# Reading a mixed surface: a nanobody against holo-[acyl-carrier-protein] synthase

What does a binder face when a surface is greasy and charged at once? The target is holo-[acyl-carrier-protein] synthase from Nitrososphaerota, an enzyme of the family that loads the phosphopantetheine arm onto acyl carrier proteins. The site offers phenylalanines, an isoleucine and a tryptophan, ringed by lysines, arginines and glutamates, with a strand edge and a loop alongside. A binder has to bury the greasy parts without leaving charges unpaired. The structures and binding outcomes here are all computed, not measured, and they may be mistaken.

Target sequence: MKLLIGIDLQDLKKFRRAVNRSGDRFLKRIFTEREISYCYRFKDPIPHLAARFSAKEAFAKALKPVLEGRVFEWREIEVVSRGGKPVFNFSKRVMDALEKLGISDVELSLSHSGDYAVAVVLVSKC

The binder is a nanobody, numbered sequentially along the chain shown rather than by an antibody scheme.

Starting nanobody: QVQLVESGGGVVQTGDSLMLSCTVSGHTLDLLAGGWFRQTPRKQREFVAAIQLPIGRTIYGNSVKGRFTVSRDNAKNMVYLRMNSLKPEDTAVYFCAVSTGGGIGLDEPSLYDYWGQGTQVTVSS

The predicted pose of the binder on its target:
Amino acid sequence: MKLLIGIDLQDLKKFRRAVNRSGDRFLKRIFTEREISYCYRFKDPIPHLAARFSAKEAFAKALKPVLEGRVFEWREIEVVSRGGKPVFNFSKRVMDALEKLGISDVELSLSHSGDYAVAVVLVSKC
Amino acid sequence: QVQLVESGGGVVQTGDSLMLSCTVSGHTLDLLAGGWFRQTPRKQREFVAAIQLPIGRTIYGNSVKGRFTVSRDNAKNMVYLRMNSLKPEDTAVYFCAVSTGGGIGLDEPSLYDYWGQGTQVTVSS
């Protein structure tokens, strides 16, 4: 068993400016409708959106050594809440690729505080 | 109808600097990633550099890291590549590419939806 790790940090002020500048079309290219709907239930959706984007980036970083030329769209790396815990919900295409790459587990933790959001992704490869 | 036009190529000497520009025209303004690739005769296309929204994160090919800088100007809808400390090994046709959606795999050609025709850079010893 081999462990791969990815970490990503997002500056919330910078992320907010990017979202405000680019608007709704930008959000829909990165996030699923479910992710957007969930985040906008909060008074300030930016930390929650930034944390979910951080999760997608951390996933990319963890897999970089083993992707073998594969590409995925941001929306295929969905973050959902199950029992109050954020977890990935991958597209079938991503799930199939992970199986072919021998990846058995993907764990996610994310948080935000002050001016930052952070995500850590741990990947087990057989 | 998105079109990409590279400019700024030419013949320079070893150690020189050069800036390539990529003008993106057409209907779409939602370009989440912009990248540069290069092609030498008899070799496969090589990833050079890319920049991706939302925050403008950059990545570089190992052979150019520390010497090249990718950037963009959203107001002018342009992507740039500043090339410093040029070497004969940098001689290639340089292609600009953009991805409307971005994603994972910025160093992979298949992420990019639109491509320019390329501009020649030749570095003399």

How does this first template meet the target? In the model, CDR1 places D30 against the target's R25 and L32 against F26 and R29. CDR2 sets P54 among F26, I30 and F53, while R57 pairs with E57. CDR3 buries I104 among F59, A60, W74 and I77, pairs D107 with K64, and rests E108 and L111 on V71.

## CDR1 beside R25

What happens when D30 in CDR1 becomes threonine, the mutation D30T?

Predicted binding is weaker, and the template stays as it is. The aspartate packs on the target's R25 and forms a salt bridge with it. For the variant, the model finds no placement it can trust, so there are no new contacts to read. A likely reason is charge: threonine is neutral and cannot replace the salt bridge to R25.

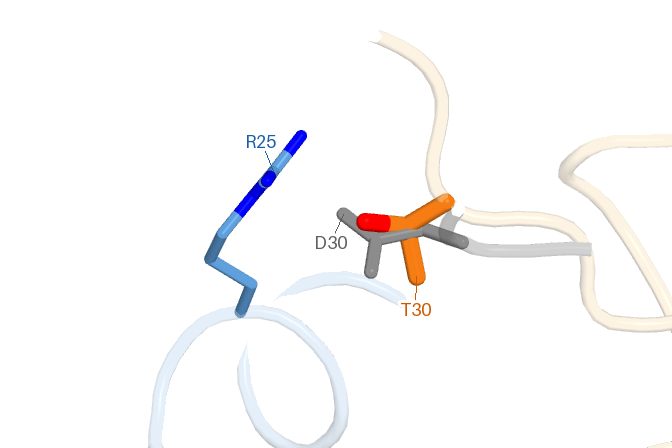
Close-up of D30T laid onto the earlier design's pose, with the old side chain gray, the new one orange and the target's R25 blue. Dashes in these pictures mark polar contacts in a single prediction; the description keeps to bonds found in a majority of the models.

## The V71 end of CDR3

S110 lies late in CDR3, near the target's loop. What does the larger, greasy side chain of S110I do there?

Predicted binding becomes much weaker, so this variant is dropped. The serine makes only slight contact with the target's G69 and V71. With isoleucine the modelled pose is no longer reliable, and the contacts cannot say why.

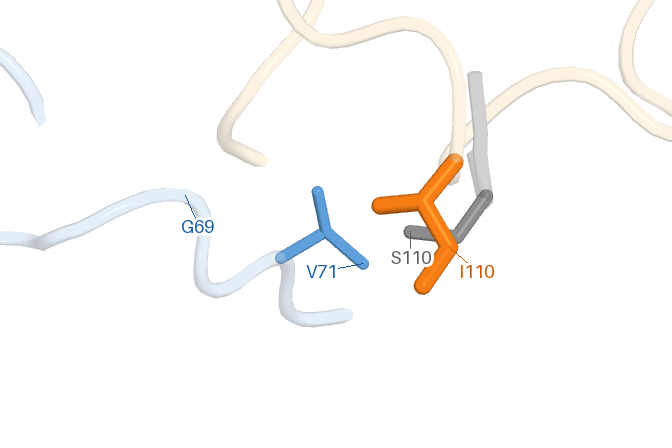
Close-up of S110I, with the target's G69 and V71 drawn.

One position along, what if leucine gives way to arginine, as in L111R?

Here predicted binding is stronger, and L111R becomes part of the template. The leucine only packs on V71. The arginine keeps that packing, adds a hydrogen bond to the backbone of F72 and forms a salt bridge with E73. Elsewhere, the backbone of G102 gains hydrogen bonds to E73 and to the backbone of W74, P54 reaches S22, and I55 loses its backbone hydrogen bond to K14. The gain probably owes something to charge, since a positive side chain now meets the negative E73.

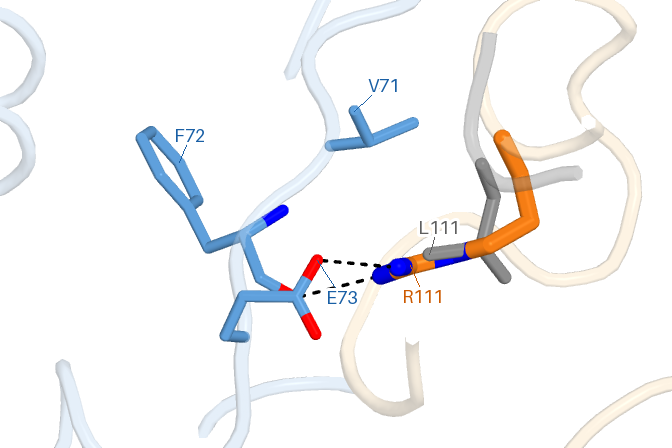
Close-up of L111R, with the target's V71, F72 and E73 drawn.

## The middle of CDR3, from K64 to W74

D107 faces a lysine on the target. Can histidine do its job, in D107H?

Much weaker predicted binding is the result, and the template keeps its aspartate. D107 forms a salt bridge with K64, whereas H107 merely packs on that lysine. Two small gains appear nearby: I104 touches L67, and the side chain of E108 hydrogen-bonds to the backbone of G69. They don't appear to compensate, perhaps because histidine brings no negative charge to K64.

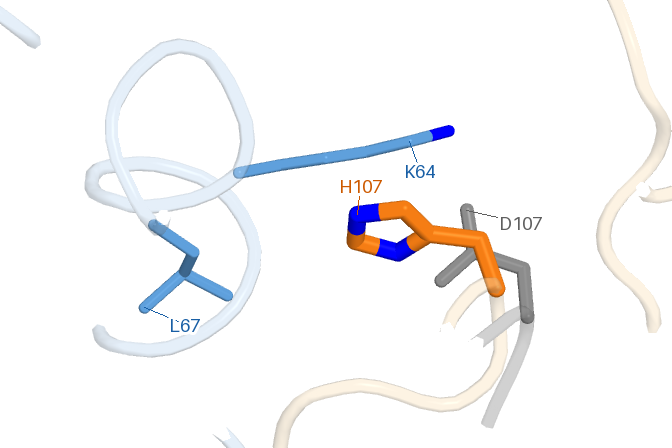
Close-up of D107H, with the target's K64 and L67 drawn.

G103 has no side chain and sits near the strand that carries W74. What if it gains a polar one, in G103N?

The variant is predicted to bind much more weakly, and it is set aside. The glycine lightly touches F72, E73 and W74 on the target. With asparagine, the model offers no dependable pose, so the new contacts are unknown. One possible reason is size: the glycine's neighborhood may have little room for a side chain.

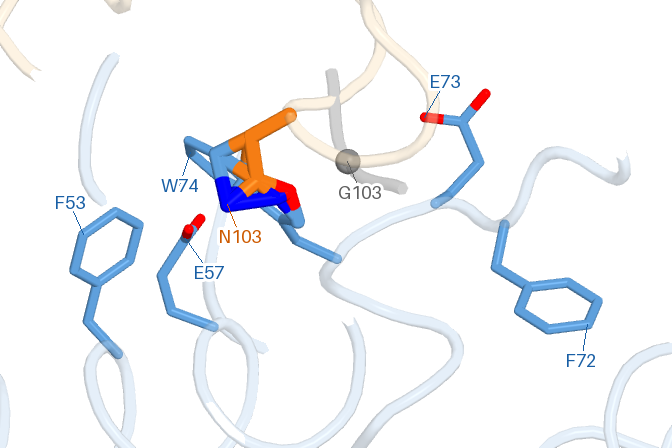
Close-up of G103N, with the target's F53, E57, F72, E73 and W74 drawn.

Does a greasy side chain at the same place, G103V, fare differently?

Predicted binding is weaker, and the template is unchanged. V103 does make contacts: it packs on F72, W74 and I77, and its backbone hydrogen-bonds with that of F72. But the whole pose shifts. R57 loses its salt bridge with E57, and P54 leaves S22 and I30, though it picks up A18; Q52 gains contacts with F53 and E57. The added bulk may be what moves the binder, at a cost to CDR2.

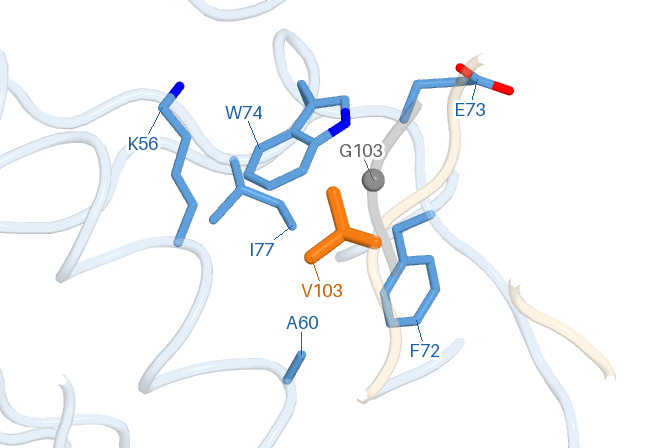
Close-up of G103V, with the target's K56, A60, F72, E73, W74 and I77 drawn.

## Positions 111 and 108, over the loop

Position 111 now holds arginine. What if an aromatic ring takes its place, in R111Y?

Predicted binding is much weaker, so R111 stays. Tyrosine still packs on V71, but the hydrogen bond to the backbone of F72 and the salt bridge with E73 are both gone. The backbone of G102 also loses its bond to E73, and I104 no longer packs on F72. Contact with V71 is common to leucine, arginine and tyrosine here, which suggests that the charge pairing with E73 is what sets arginine apart.

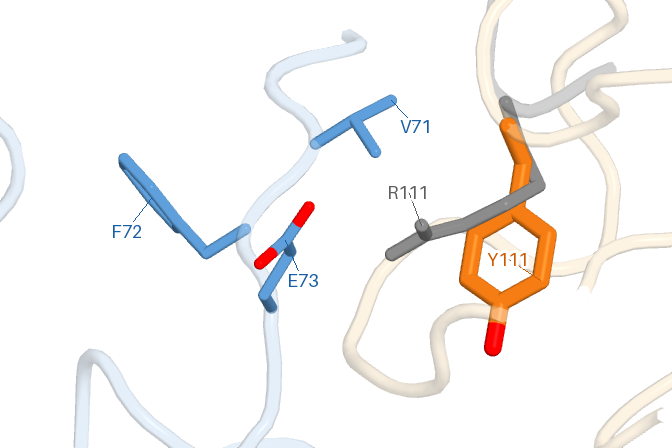
Close-up of R111Y, with the target's V71, F72 and E73 drawn.

E108 packs on the same loop. Would a greasy residue of similar size, E108L, suit it as well?

It is predicted to give weaker binding, and the glutamate is kept. Both side chains pack on G69 and V71, and the variant even lets I104 reach L67. The listed contacts therefore do not explain the loss.

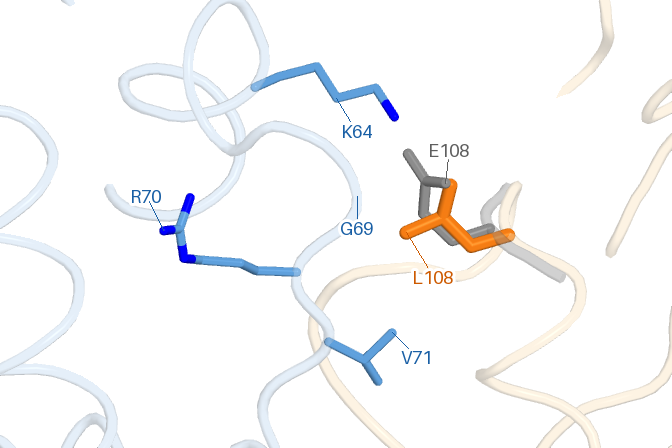
Close-up of E108L, with the target's K64, G69, R70 and V71 drawn.

## G101 in CDR3 and P54 in CDR2

G101 opens the glycine run in CDR3. What does a large aromatic side chain do there, in G101Y?

The prediction is much weaker binding, and the template does not change. The glycine only brushes the target's R29 and E73. Once tyrosine is in place, no pose can be trusted. Size is a plausible cause, since tyrosine adds a great deal of bulk where there was none.

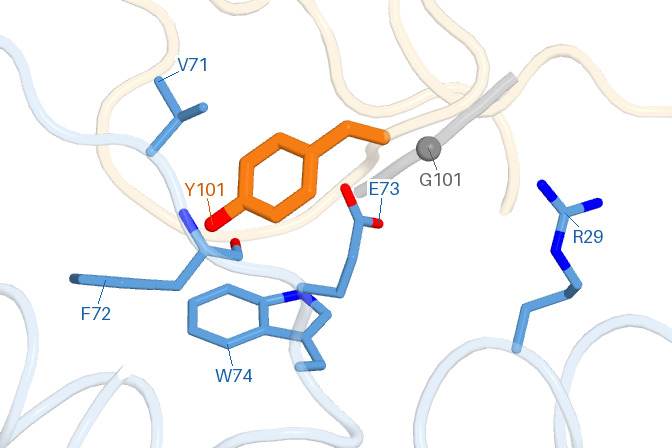
Close-up of G101Y laid onto the earlier design's pose, with the target's R29, V71, F72, E73 and W74 drawn.

In CDR2, what becomes of the interface when the proline is stripped back to glycine, P54G?

Much weaker predicted binding follows, and P54 remains. In the template this proline packs on S22, F26 and I30. The variant has no trustworthy pose to compare. Glycine has no side chain to cover those greasy residues, which may account for the loss.

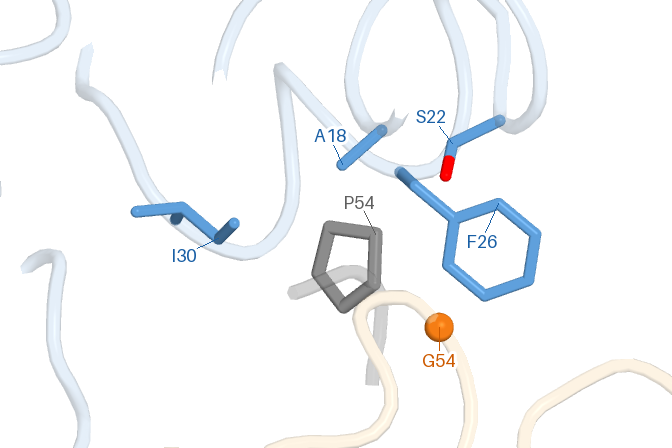
Close-up of P54G laid onto the earlier design's pose, with the target's A18, S22, F26 and I30 drawn.

Back at G101, is a greasy, non-aromatic side chain any different, in G101L?

Again the predicted binding is much weaker, and the glycine stays. As with tyrosine, the model cannot place the variant reliably. Since the two side chains differ in aromaticity but both add bulk, size remains the simpler inference.

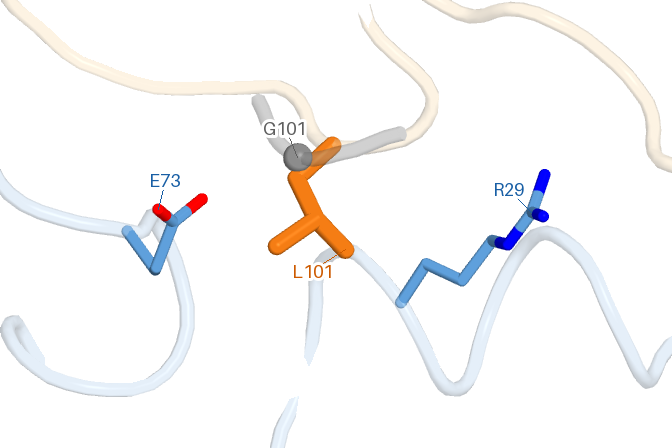
Close-up of G101L, with the target's R29 and E73 drawn.

## Either side of E108: positions 110 and 105

What if S110 becomes a long, charged residue, in S110R?

Predicted binding is stronger, and the template now carries S110R alongside L111R. The serine barely met G69 and V71, while R110 packs on V71. A long side chain can cover more of the valine than serine can, which may help. Length and contact do not explain why isoleucine did so poorly here, and that variant was tried while position 111 was still leucine.

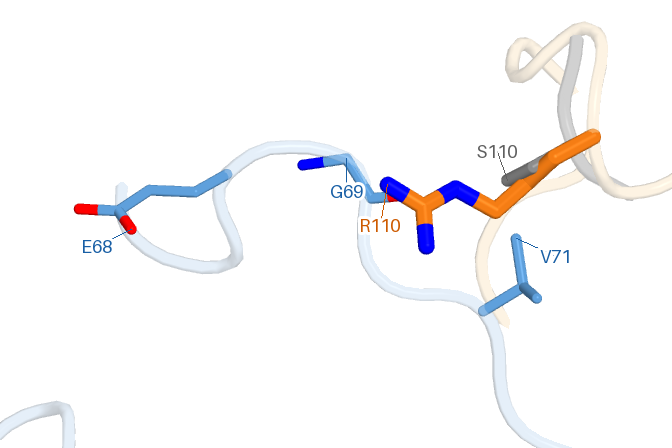
Close-up of S110R, with the target's E68, G69 and V71 drawn.

G105 lies close to the target's R70 and V71. Does a negative side chain, G105E, make use of the basic residues nearby?

Predicted binding is much weaker, so the mutation is not kept. E105 does form a salt bridge with K64 and packs on K64 and L67. Meanwhile D30 loses a backbone hydrogen bond to R29, L32 leaves F26, and R57 no longer packs on E57. K64 already has a partner in D107, so a second acid may add too little to cover those losses.

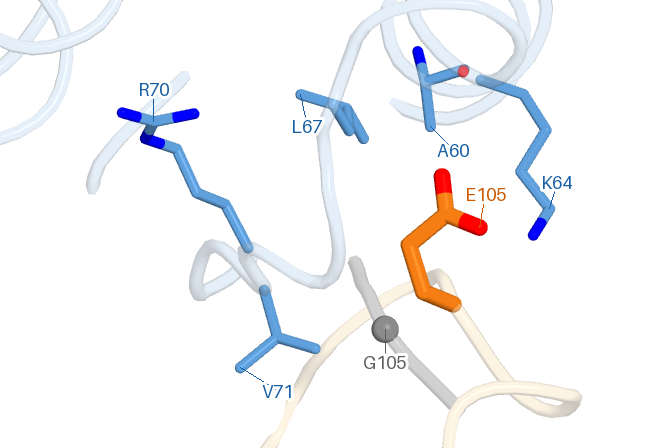
Close-up of G105E, with the target's A60, K64, L67, R70 and V71 drawn.

## G103 beside W74

Could a small side chain that can hydrogen-bond, G103T, work beside W74?

Much weaker binding is predicted, and G103 is retained. T103 hydrogen-bonds to E57 and W74 and packs on W74. Q52, I55 and R57 also find new contacts, but L32 loses F26, and P54 loses S22 and I30. The local gains seem to come at the expense of greasy contacts in CDR1 and CDR2.

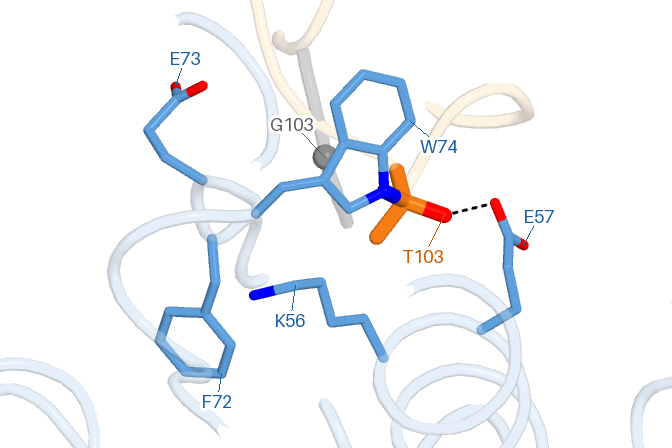
Close-up of G103T, with the target's K56, E57, F72, E73 and W74 drawn.

And a long, flexible, greasy one, G103M?

This too is predicted to bind much more weakly, leaving the template as it was. M103 packs on F53 and W74, yet L32 again loses F26, and P54 again loses S22 and I30. Polar or greasy, a side chain here appears to disturb the rest of the interface.

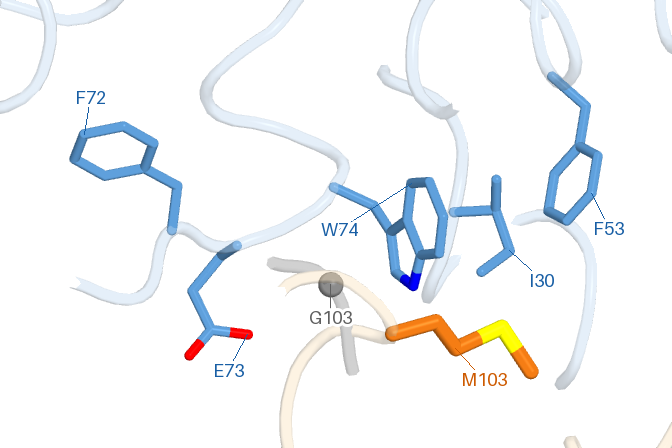
Close-up of G103M, with the target's I30, F53, F72, E73 and W74 drawn.

## The whole interface

Which design comes out best? It is the starting nanobody with L111R and S110R, and its predicted binding is much stronger than the start's. The model is only moderately confident in the interface.

Final nanobody: QVQLVESGGGVVQTGDSLMLSCTVSGHTLDLLAGGWFRQTPRKQREFVAAIQLPIGRTIYGNSVKGRFTVSRDNAKNMVYLRMNSLKPEDTAVYFCAVSTGGGIGLDEPRRYDYWGQGTQVTVSS

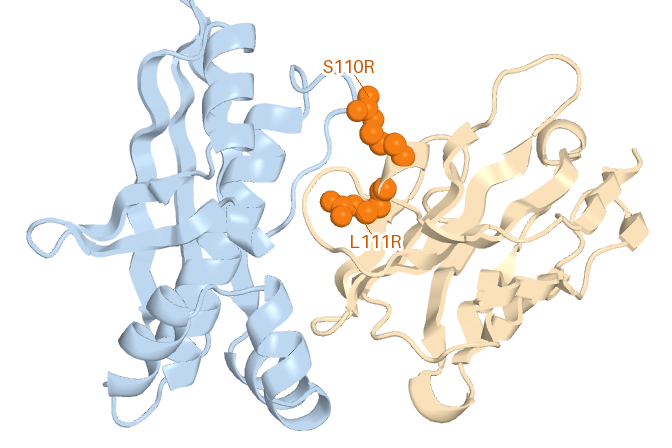
The whole final complex, with the target pale blue, the binder pale orange and the side chains that differ from the start shown as orange spheres.

What, then, does this target want from a binder? The predictions favor charges that meet their opposites: an acid at position 30 for R25, an acid at 107 for K64, and arginine at 111 for E73. Between them sits greasy contact. P54 covers S22, F26 and I30, and glycine does not replace it. L32 on F26 and I104 in the pocket around W74 look important in the model, as does the pairing of R57 with E57, but none of these three was varied.

Over V71, greasy contact alone is not enough. Arginine is favored at 110 and 111, and glutamate at 108, though the contacts leave the preference at 108 unexplained. What should be avoided is bulk on the CDR3 glycines. Both side chains tried at 101, all four at 103 and the single one at 105 weaken predicted binding, even where they make new contacts of their own. A new contact is worth having here only if the rest of the interface stays in place.